# Reading a nanobody interface on a clostridial Veg family protein

An aspartate flanked by isoleucines marked the modelled binding site on the last strand of the target, a Veg family protein from Clostridia. Each effect on binding described here came from a calculation on predicted structures, with nothing measured at the bench.

Target sequence: MFSKSDIENFKKKLELMVGKTIIFRYNYNKTKVKKDGVIYEGVIENISSNVIVLRKNINGNIGLIESYTFVDILSGDMEIIDIY

Starting nanobody: EVQLVESGGGLVQAGGSLRLFCAASGFTFSHSRTAWLRQAPGKRREWVADITSSGFTLYADSVKDRFTISRDNAKNTVSLQMNSLKPEDTAIYFCARVEVRRVGGQWTVDNATDYWGQGTQVTVSS

In silico complex, binder last:
Amino acid sequence: MFSKSDIENFKKKLELMVGKTIIFRYNYNKTKVKKDGVIYEGVIENISSNVIVLRKNINGNIGLIESYTFVDILSGDMEIIDIY
Amino acid sequence: EVQLVESGGGLVQAGGSLRLFCAASGFTFSHSRTAWLRQAPGKRREWVADITSSGFTLYADSVKDRFTISRDNAKNTVSLQMNSLKPEDTAIYFCARVEVRRVGGQWTVDNATDYWGQGTQVTVSS
């Protein structure tokens, strides 16, 4: 269970990662347990009230801006593989 | 192949502290996530904490505010500082490492299986 202070602390930790590259897998099919094998890469551009905003990299090119909720990360739907 | 060796376990009184270490050996490259897991007798292995290359951390609810995972990239080690230990923290503690590398323009997870070394025993007496 995550309190308001837990969420705020989580946000503060993510804010330290702005500008870094995130490597992640995302479960777009929430009705299935299987994860696809596709690993995504993006740059963390900013942290909003309850979302992480990142720009995906596609084959070395600048891709789309996407946002994911903190709940996506905490639930494991967005699996952080690394941030560097 | 990366080999992981856990150390630092022992017997400690409730309320005490221990620091565990996970040392990697072999030829490794950057871009790895390291996790601590634990298994109490008769129970399933449970996730404890994660740390990324840049130091982003996640903790299981049962250990947050008491345990701290940290990383020393120069020594290729990850540690777990365990404070305010309770008897229910008694378990064998294992570390696991997920490495990624770019192959042909795509990220590939290296060594998809977690390492299942012997682990290090932590026993917390009341």

Numbering runs sequentially along each chain, without an antibody scheme. That aspartate, target Asp82, hydrogen-bonded to the binder's CDR1 and CDR2. CDR2 also lay against the target helix carrying Phe10 through Met17, while CDR3 reached target Ile23, Ile39, Glu41 and Ile81. Every mutation was made in the binder, on the running best, which at first was the starting nanobody.

## CDR3 and the target's isoleucines

The first design, p.Thr108Trp, left computed binding about the same. Binder Thr108 only grazed Ile39, in a target loop, and tryptophan did no more despite its much larger surface. The mutation was not kept.

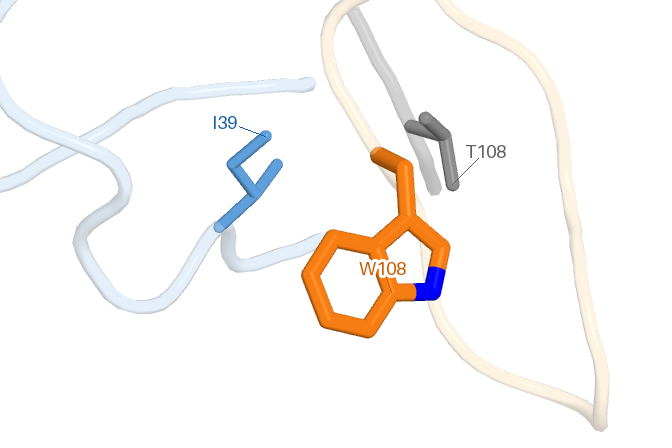
Binder p.Thr108Trp beside target Ile39, with the old side chain in gray, the new one in orange and the target in blue. The close-ups each come from a single predicted structure, whose polar contacts are dashed; a bond that most other predictions lack is treated as absent in the text.

With p.Val100Asp, computed binding went down sharply. Binder Val100 had rested against target Ile81, and the aspartate variant could not be placed reliably on the target. A carboxylate probably suited this spot poorly, since it would have to shed water next to a hydrocarbon side chain that offers no hydrogen bonds in return.

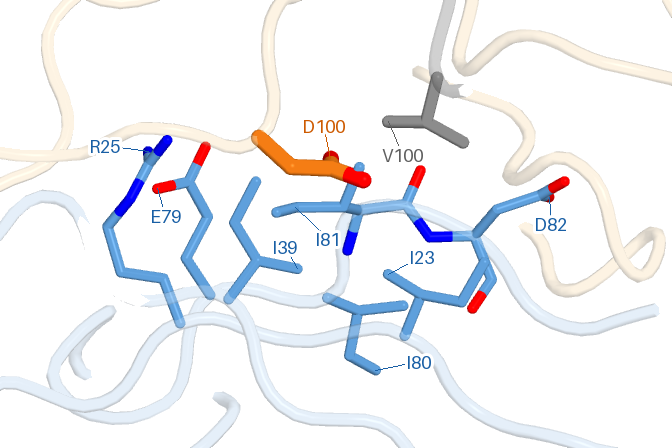
Binder p.Val100Asp overlaid on the earlier pose, with target residues including Ile23, Ile39, Glu79 and Ile81.

## CDR1 and CDR2 along the terminal strand

Computed binding held steady after p.Thr34Asn in CDR1. Neither threonine nor asparagine made a lasting contact with the target, so this exchange of small polar residues apparently had little to act on. The starting nanobody remained the running best.

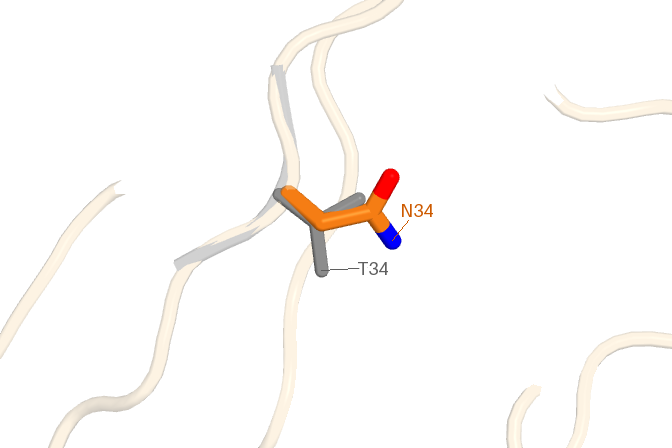
Binder p.Thr34Asn, with no target residue near enough to be drawn.

In the same loop, p.Ser32His sent computed binding far down. Binder Ser32 had hydrogen-bonded to target Asp82 through its backbone, and the histidine design had no dependable pose. A backbone bond can still depend on the side chain: the bulky ring may have shifted the loop away from the position that bond required.

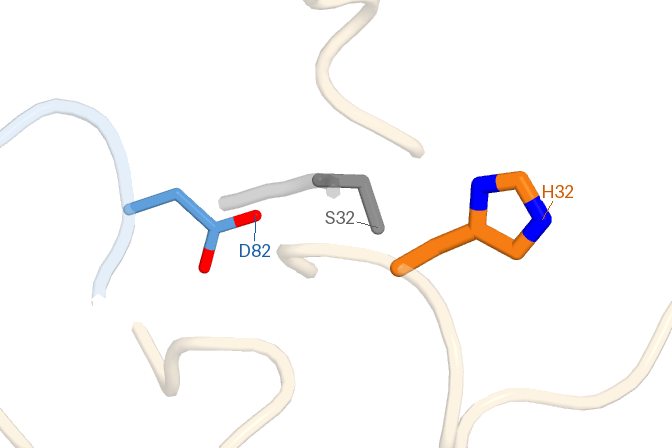
Binder p.Ser32His next to target Asp82.

The CDR2 mutation p.Ser54Ile lowered computed binding. Binder Ser54 had touched target Lys20 and Ile83, bonding to the Ile83 backbone through both its own backbone and its hydroxyl. Isoleucine kept only the packing against Ile83. Elsewhere, binder Phe56 lost touch with target Met17, while binder Asp61 gained a hydrogen bond to the backbone of target Met1. Extra hydrocarbon seemed a poor trade for polar bonds to the strand.

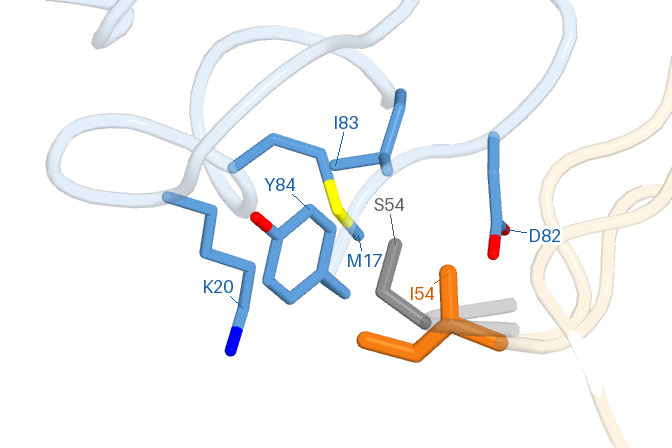
Binder p.Ser54Ile among target Met17, Lys20, Asp82, Ile83 and Tyr84.

## Around target Ile39 and Asp82

Back in CDR3, p.Thr108Tyr made no real difference to computed binding. Tyrosine, like threonine, merely brushed target Ile39. Its ring and hydroxyl found no firm partner, and the running best kept Thr108.

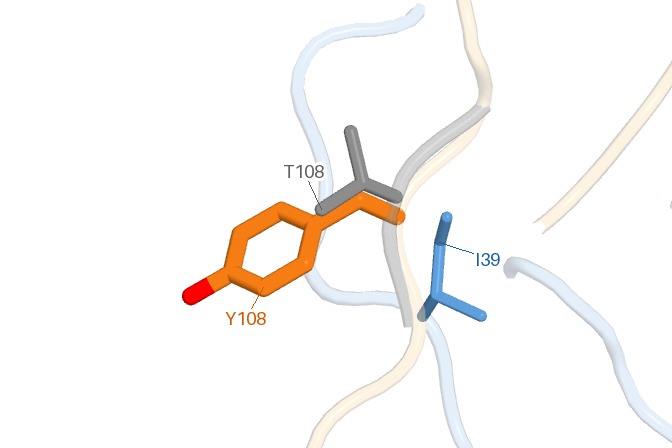
Binder p.Thr108Tyr near target Ile39.

A steep fall in computed binding followed p.Ser53Arg in CDR2. Binder Ser53 had held target Asp82 with backbone and side-chain hydrogen bonds, whereas the arginine variant gave no trustworthy complex. Arginine beside aspartate can make a salt bridge, but only if the geometry allows. Here it was probably too long for a space that serine filled at close range.

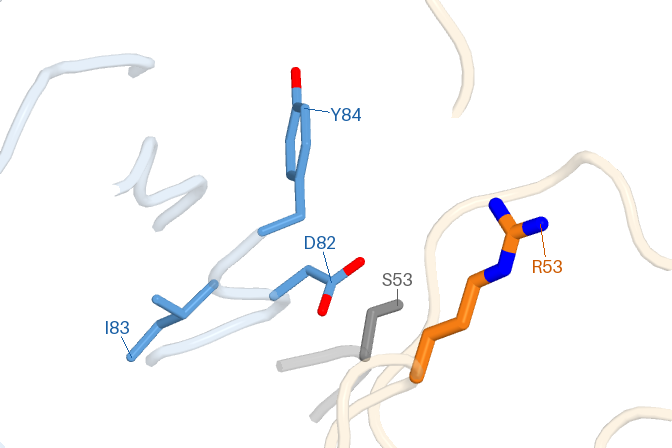
Binder p.Ser53Arg with target Asp82, Ile83 and Tyr84.

The design carrying p.Thr108Ile came out level with the running best in computed binding and was set aside. Contact with target Ile39 stayed marginal. Since aromatic and branched aliphatic side chains all behaved like threonine, this binder position appeared to lie outside the working interface.

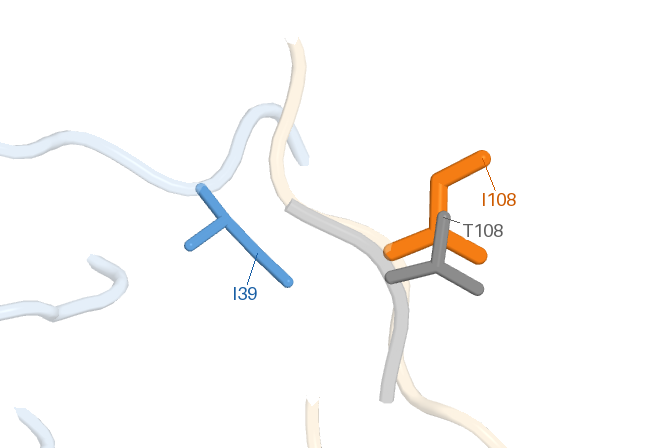
Binder p.Thr108Ile alongside target Ile39.

## CDR3 from target Gly37 to Glu41

Computed binding went down with p.Val109Pro. Binder Val109 had lightly touched target Arg25 and Ile39. Proline instead skimmed target Gly37, and binder Gln106 picked up a hydrogen bond to target Asn59. The loss of such faint contacts hardly explained the result. Proline restricts the backbone and lacks an amide hydrogen, so it may have reshaped CDR3.

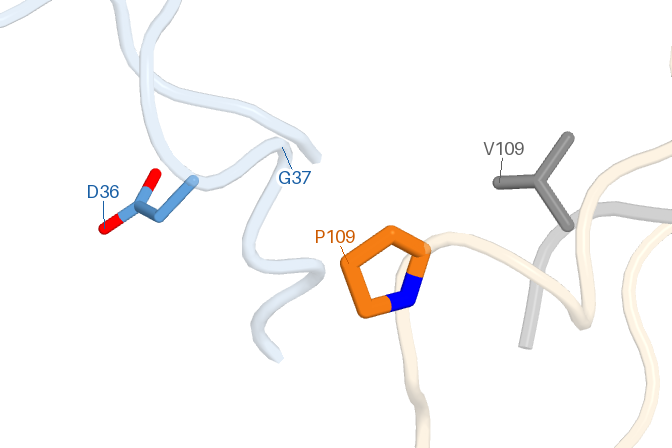
Binder p.Val109Pro near target Asp36 and Gly37, with the old binder overlaid on the new pose.

After p.Arg102Val, computed binding dropped a long way. Binder Arg102 had formed a salt bridge with target Glu41, and no convincing pose emerged with valine. Short and uncharged, valine could not replace that pairing, which likely helped anchor the long CDR3 loop.

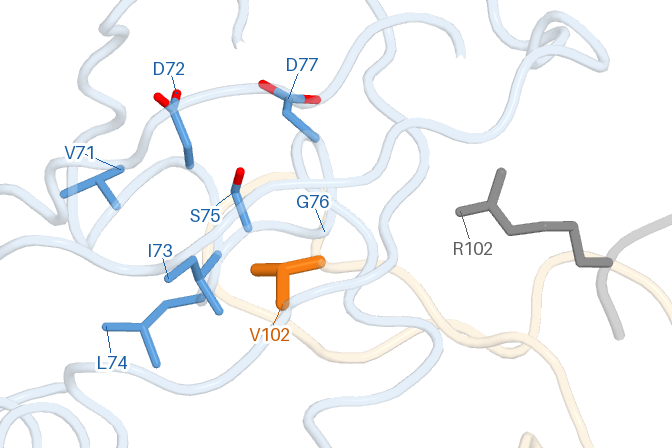
Binder p.Arg102Val overlaid on the earlier pose, with target Val71 through Asp77.

## The surface around target Ile81 and Tyr84

In CDR1, p.Ser32Lys brought computed binding down. The backbone hydrogen bond to target Asp82 disappeared, and lysine found no stable contact despite the nearby negative charge. Binder His31 also came away from target Tyr84. Together with the histidine result, this suggested that the loop needed a small residue at position 32.

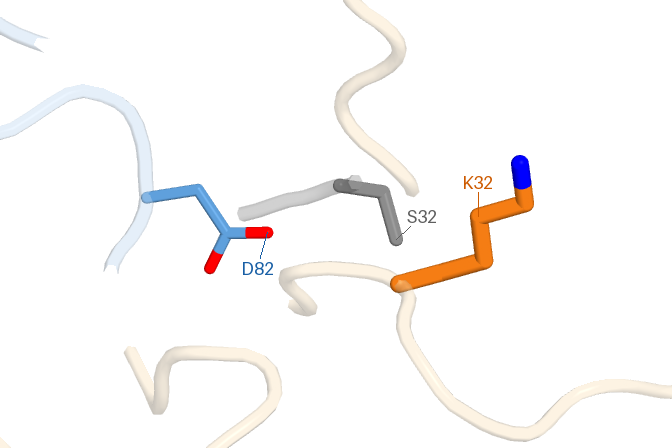
Binder p.Ser32Lys beside target Asp82.

Near the base of CDR3, p.Val98Leu raised computed binding. Binder Val98 had scarcely reached target Ile81, but leucine, longer by one carbon, packed against it. The added reach plausibly closed a gap between nonpolar surfaces without introducing a group that needed water. This design became the running best, and Leu98 was carried forward.

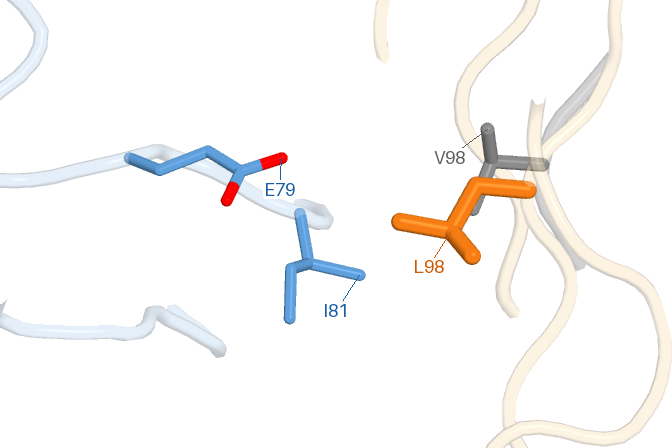
Binder p.Val98Leu with target Glu79 and Ile81.

On that background, p.His31Phe drove computed binding down heavily. Binder His31 in CDR1 had lain against target Ile23 and Tyr84, and the phenylalanine variant had no reliable placement. Packing alone did not account for this, as both side chains are flat rings. Histidine's smaller size or its polar nitrogens may have mattered so close to target Asp82.

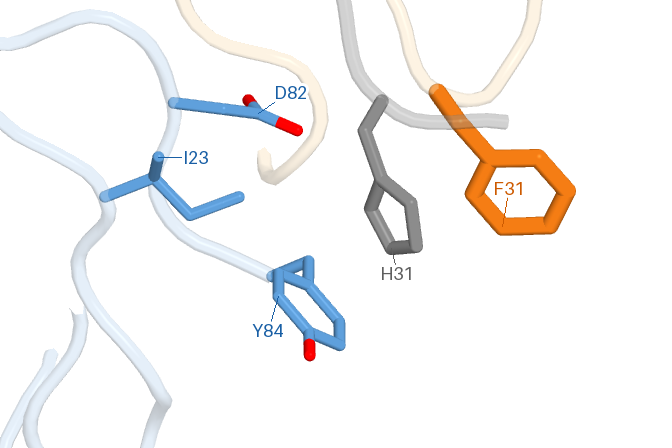
Binder p.His31Phe overlaid on the earlier pose, with target Ile23, Asp82 and Tyr84.

Repeated in the presence of Leu98, p.Val100Asp again cut computed binding severely. Binder Val100 had by now been contacting both target Ile23 and Ile81, and aspartate once more left the pose uncertain. The same result on both backgrounds strengthened the inference that this patch disfavored a buried negative charge.

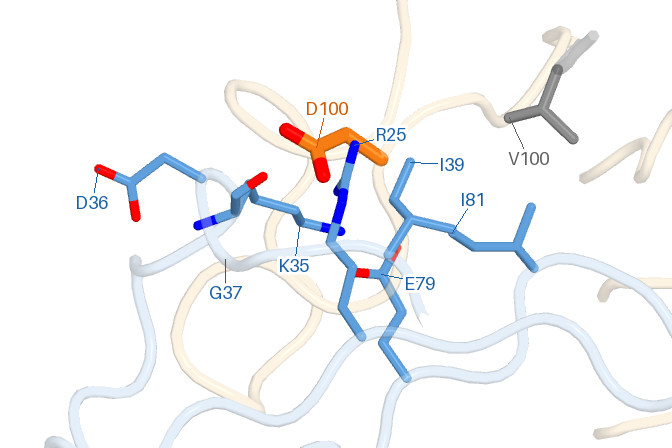
Binder p.Val100Asp overlaid on the earlier pose, with target residues including Arg25, Ile39, Glu79 and Ile81.

Computed binding was essentially unchanged by p.Trp107Leu in CDR3. Leucine preserved the packing against target Ile23, Ile39 and Glu41 but gave up tryptophan's hydrogen bond to Glu41. Meanwhile, binder Val109 settled against target Ile39 and Ile81. Either the hydrogen bond contributed little or the new packing made up for it. The running best retained Trp107.

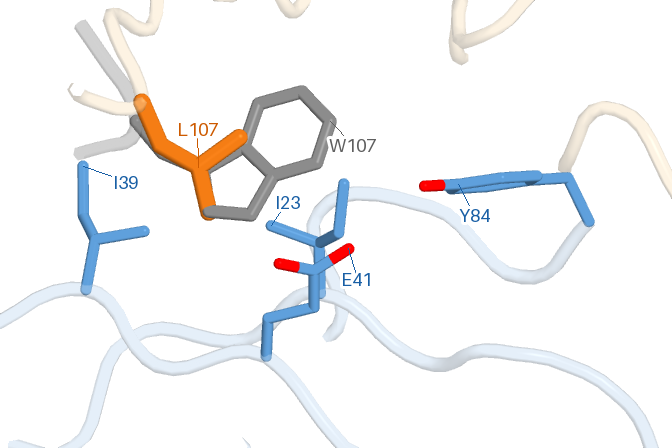
Binder p.Trp107Leu among target Ile23, Ile39, Glu41 and Tyr84.

## The target helix and its neighboring strand

With p.Phe56Asp in CDR2, computed binding plunged. Binder Phe56 had nestled between Phe10, Lys13, Leu14 and Met17 on the target helix and Ile80 and Ile83 on the strand. The aspartate design yielded no credible pose. It presumably left this largely hydrophobic groove unfilled while adding a charge that target Lys13 could not adequately offset.

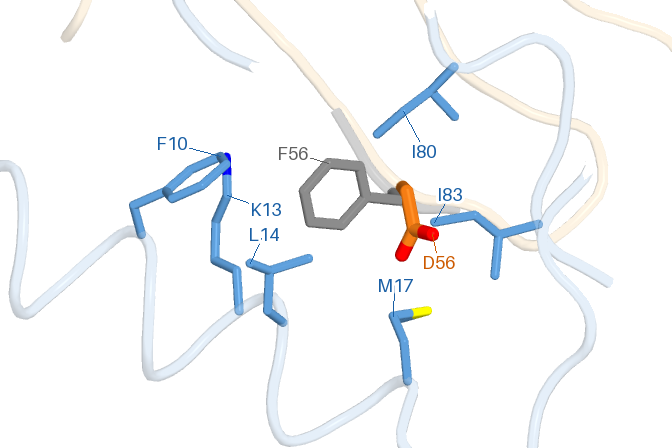
Binder p.Phe56Asp overlaid on the earlier pose, with target Phe10, Lys13, Leu14, Met17, Ile80 and Ile83.

Computed binding went up with p.Arg33Lys in CDR1. Binder Arg33 had packed against target Glu79, formed a salt bridge with it and hydrogen-bonded to the backbone of target Ile80. Lysine kept the Glu79 interactions, lost the backbone bond and added packing against target Ile81.

The neighbors rearranged too. Binder His31 and Thr52 gained hydrogen bonds to target Asp82, while binder Ser32 and Ser53 lost their backbone bonds to it, and Thr52 traded packing on target Ile83 for Ile81. The slimmer lysine may have let both loops seat more comfortably while preserving the charge pair. Lys33 joined Leu98 in the running best.

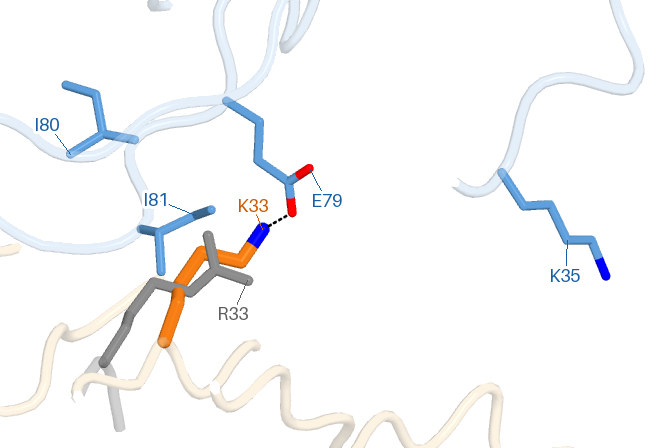
Binder p.Arg33Lys with target Lys35, Glu79, Ile80 and Ile81.

The mutation p.Phe56Ile took computed binding far below that of the running best. Isoleucine still touched target Met17 and Ile83 but no longer reached Lys13 or Leu14, and binder Thr57 lost its backbone hydrogen bond to target Lys13. New packing between binder Trp107 and target Tyr84 did not compensate. Being hydrophobic was apparently insufficient here: both replacements pointed to a need for the phenyl ring's length and breadth.

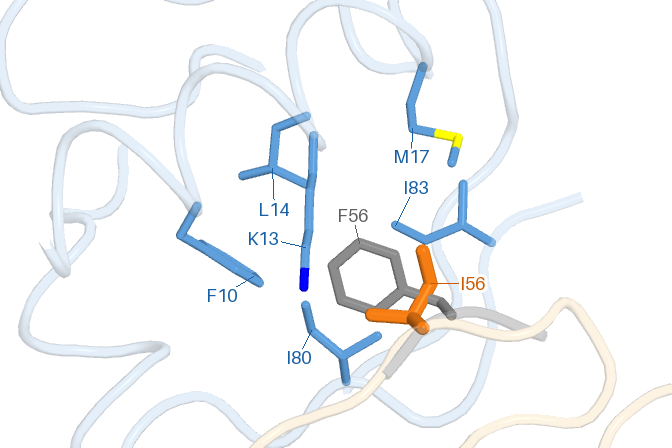
Binder p.Phe56Ile among target Phe10, Lys13, Leu14, Met17, Ile80 and Ile83.

## The whole interface

The best design overall combined p.Arg33Lys and p.Val98Leu. Its computed binding was far above that of the starting nanobody, and its interface was predicted with confidence.

Final sequence: EVQLVESGGGLVQAGGSLRLFCAASGFTFSHSKTAWLRQAPGKRREWVADITSSGFTLYADSVKDRFTISRDNAKNTVSLQMNSLKPEDTAIYFCARLEVRRVGGQWTVDNATDYWGQGTQVTVSS

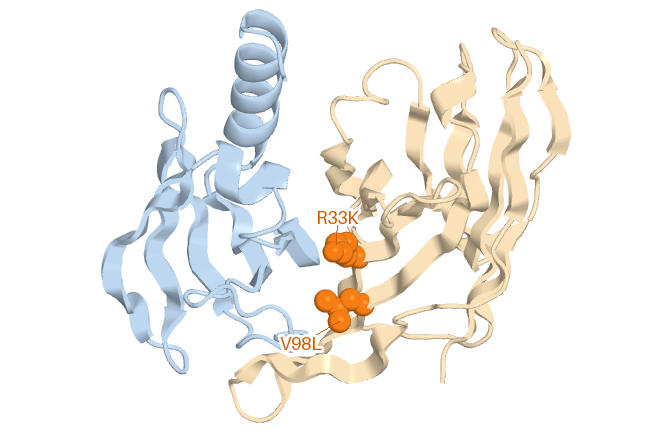
The final complex, with the target in pale blue, the binder in pale orange and the side chains changed by p.Arg33Lys and p.Val98Leu as orange spheres.

The predictions favored a binder with phenylalanine at position 56 in the groove between helix and strand, and with aliphatic side chains, Leu98 and Val100, covering target Ile81. They also favored positive charges opposite the target's glutamates: binder Arg102 for Glu41, and lysine over arginine at binder position 33 for Glu79. Around target Asp82, the preferred binder residues were compact and polar, namely His31 and serines at 32, 53 and 54.

Binder position 108 tolerated every replacement tried, position 34 accepted asparagine, and position 107 did about as well with leucine as with tryptophan. The changes to avoid in the binder, by these predictions, were aspartate at 56 or 100, isoleucine in place of the ring at 56, bulk at those serines, phenylalanine at 31, loss of the charged side chain at 102 and proline at 109.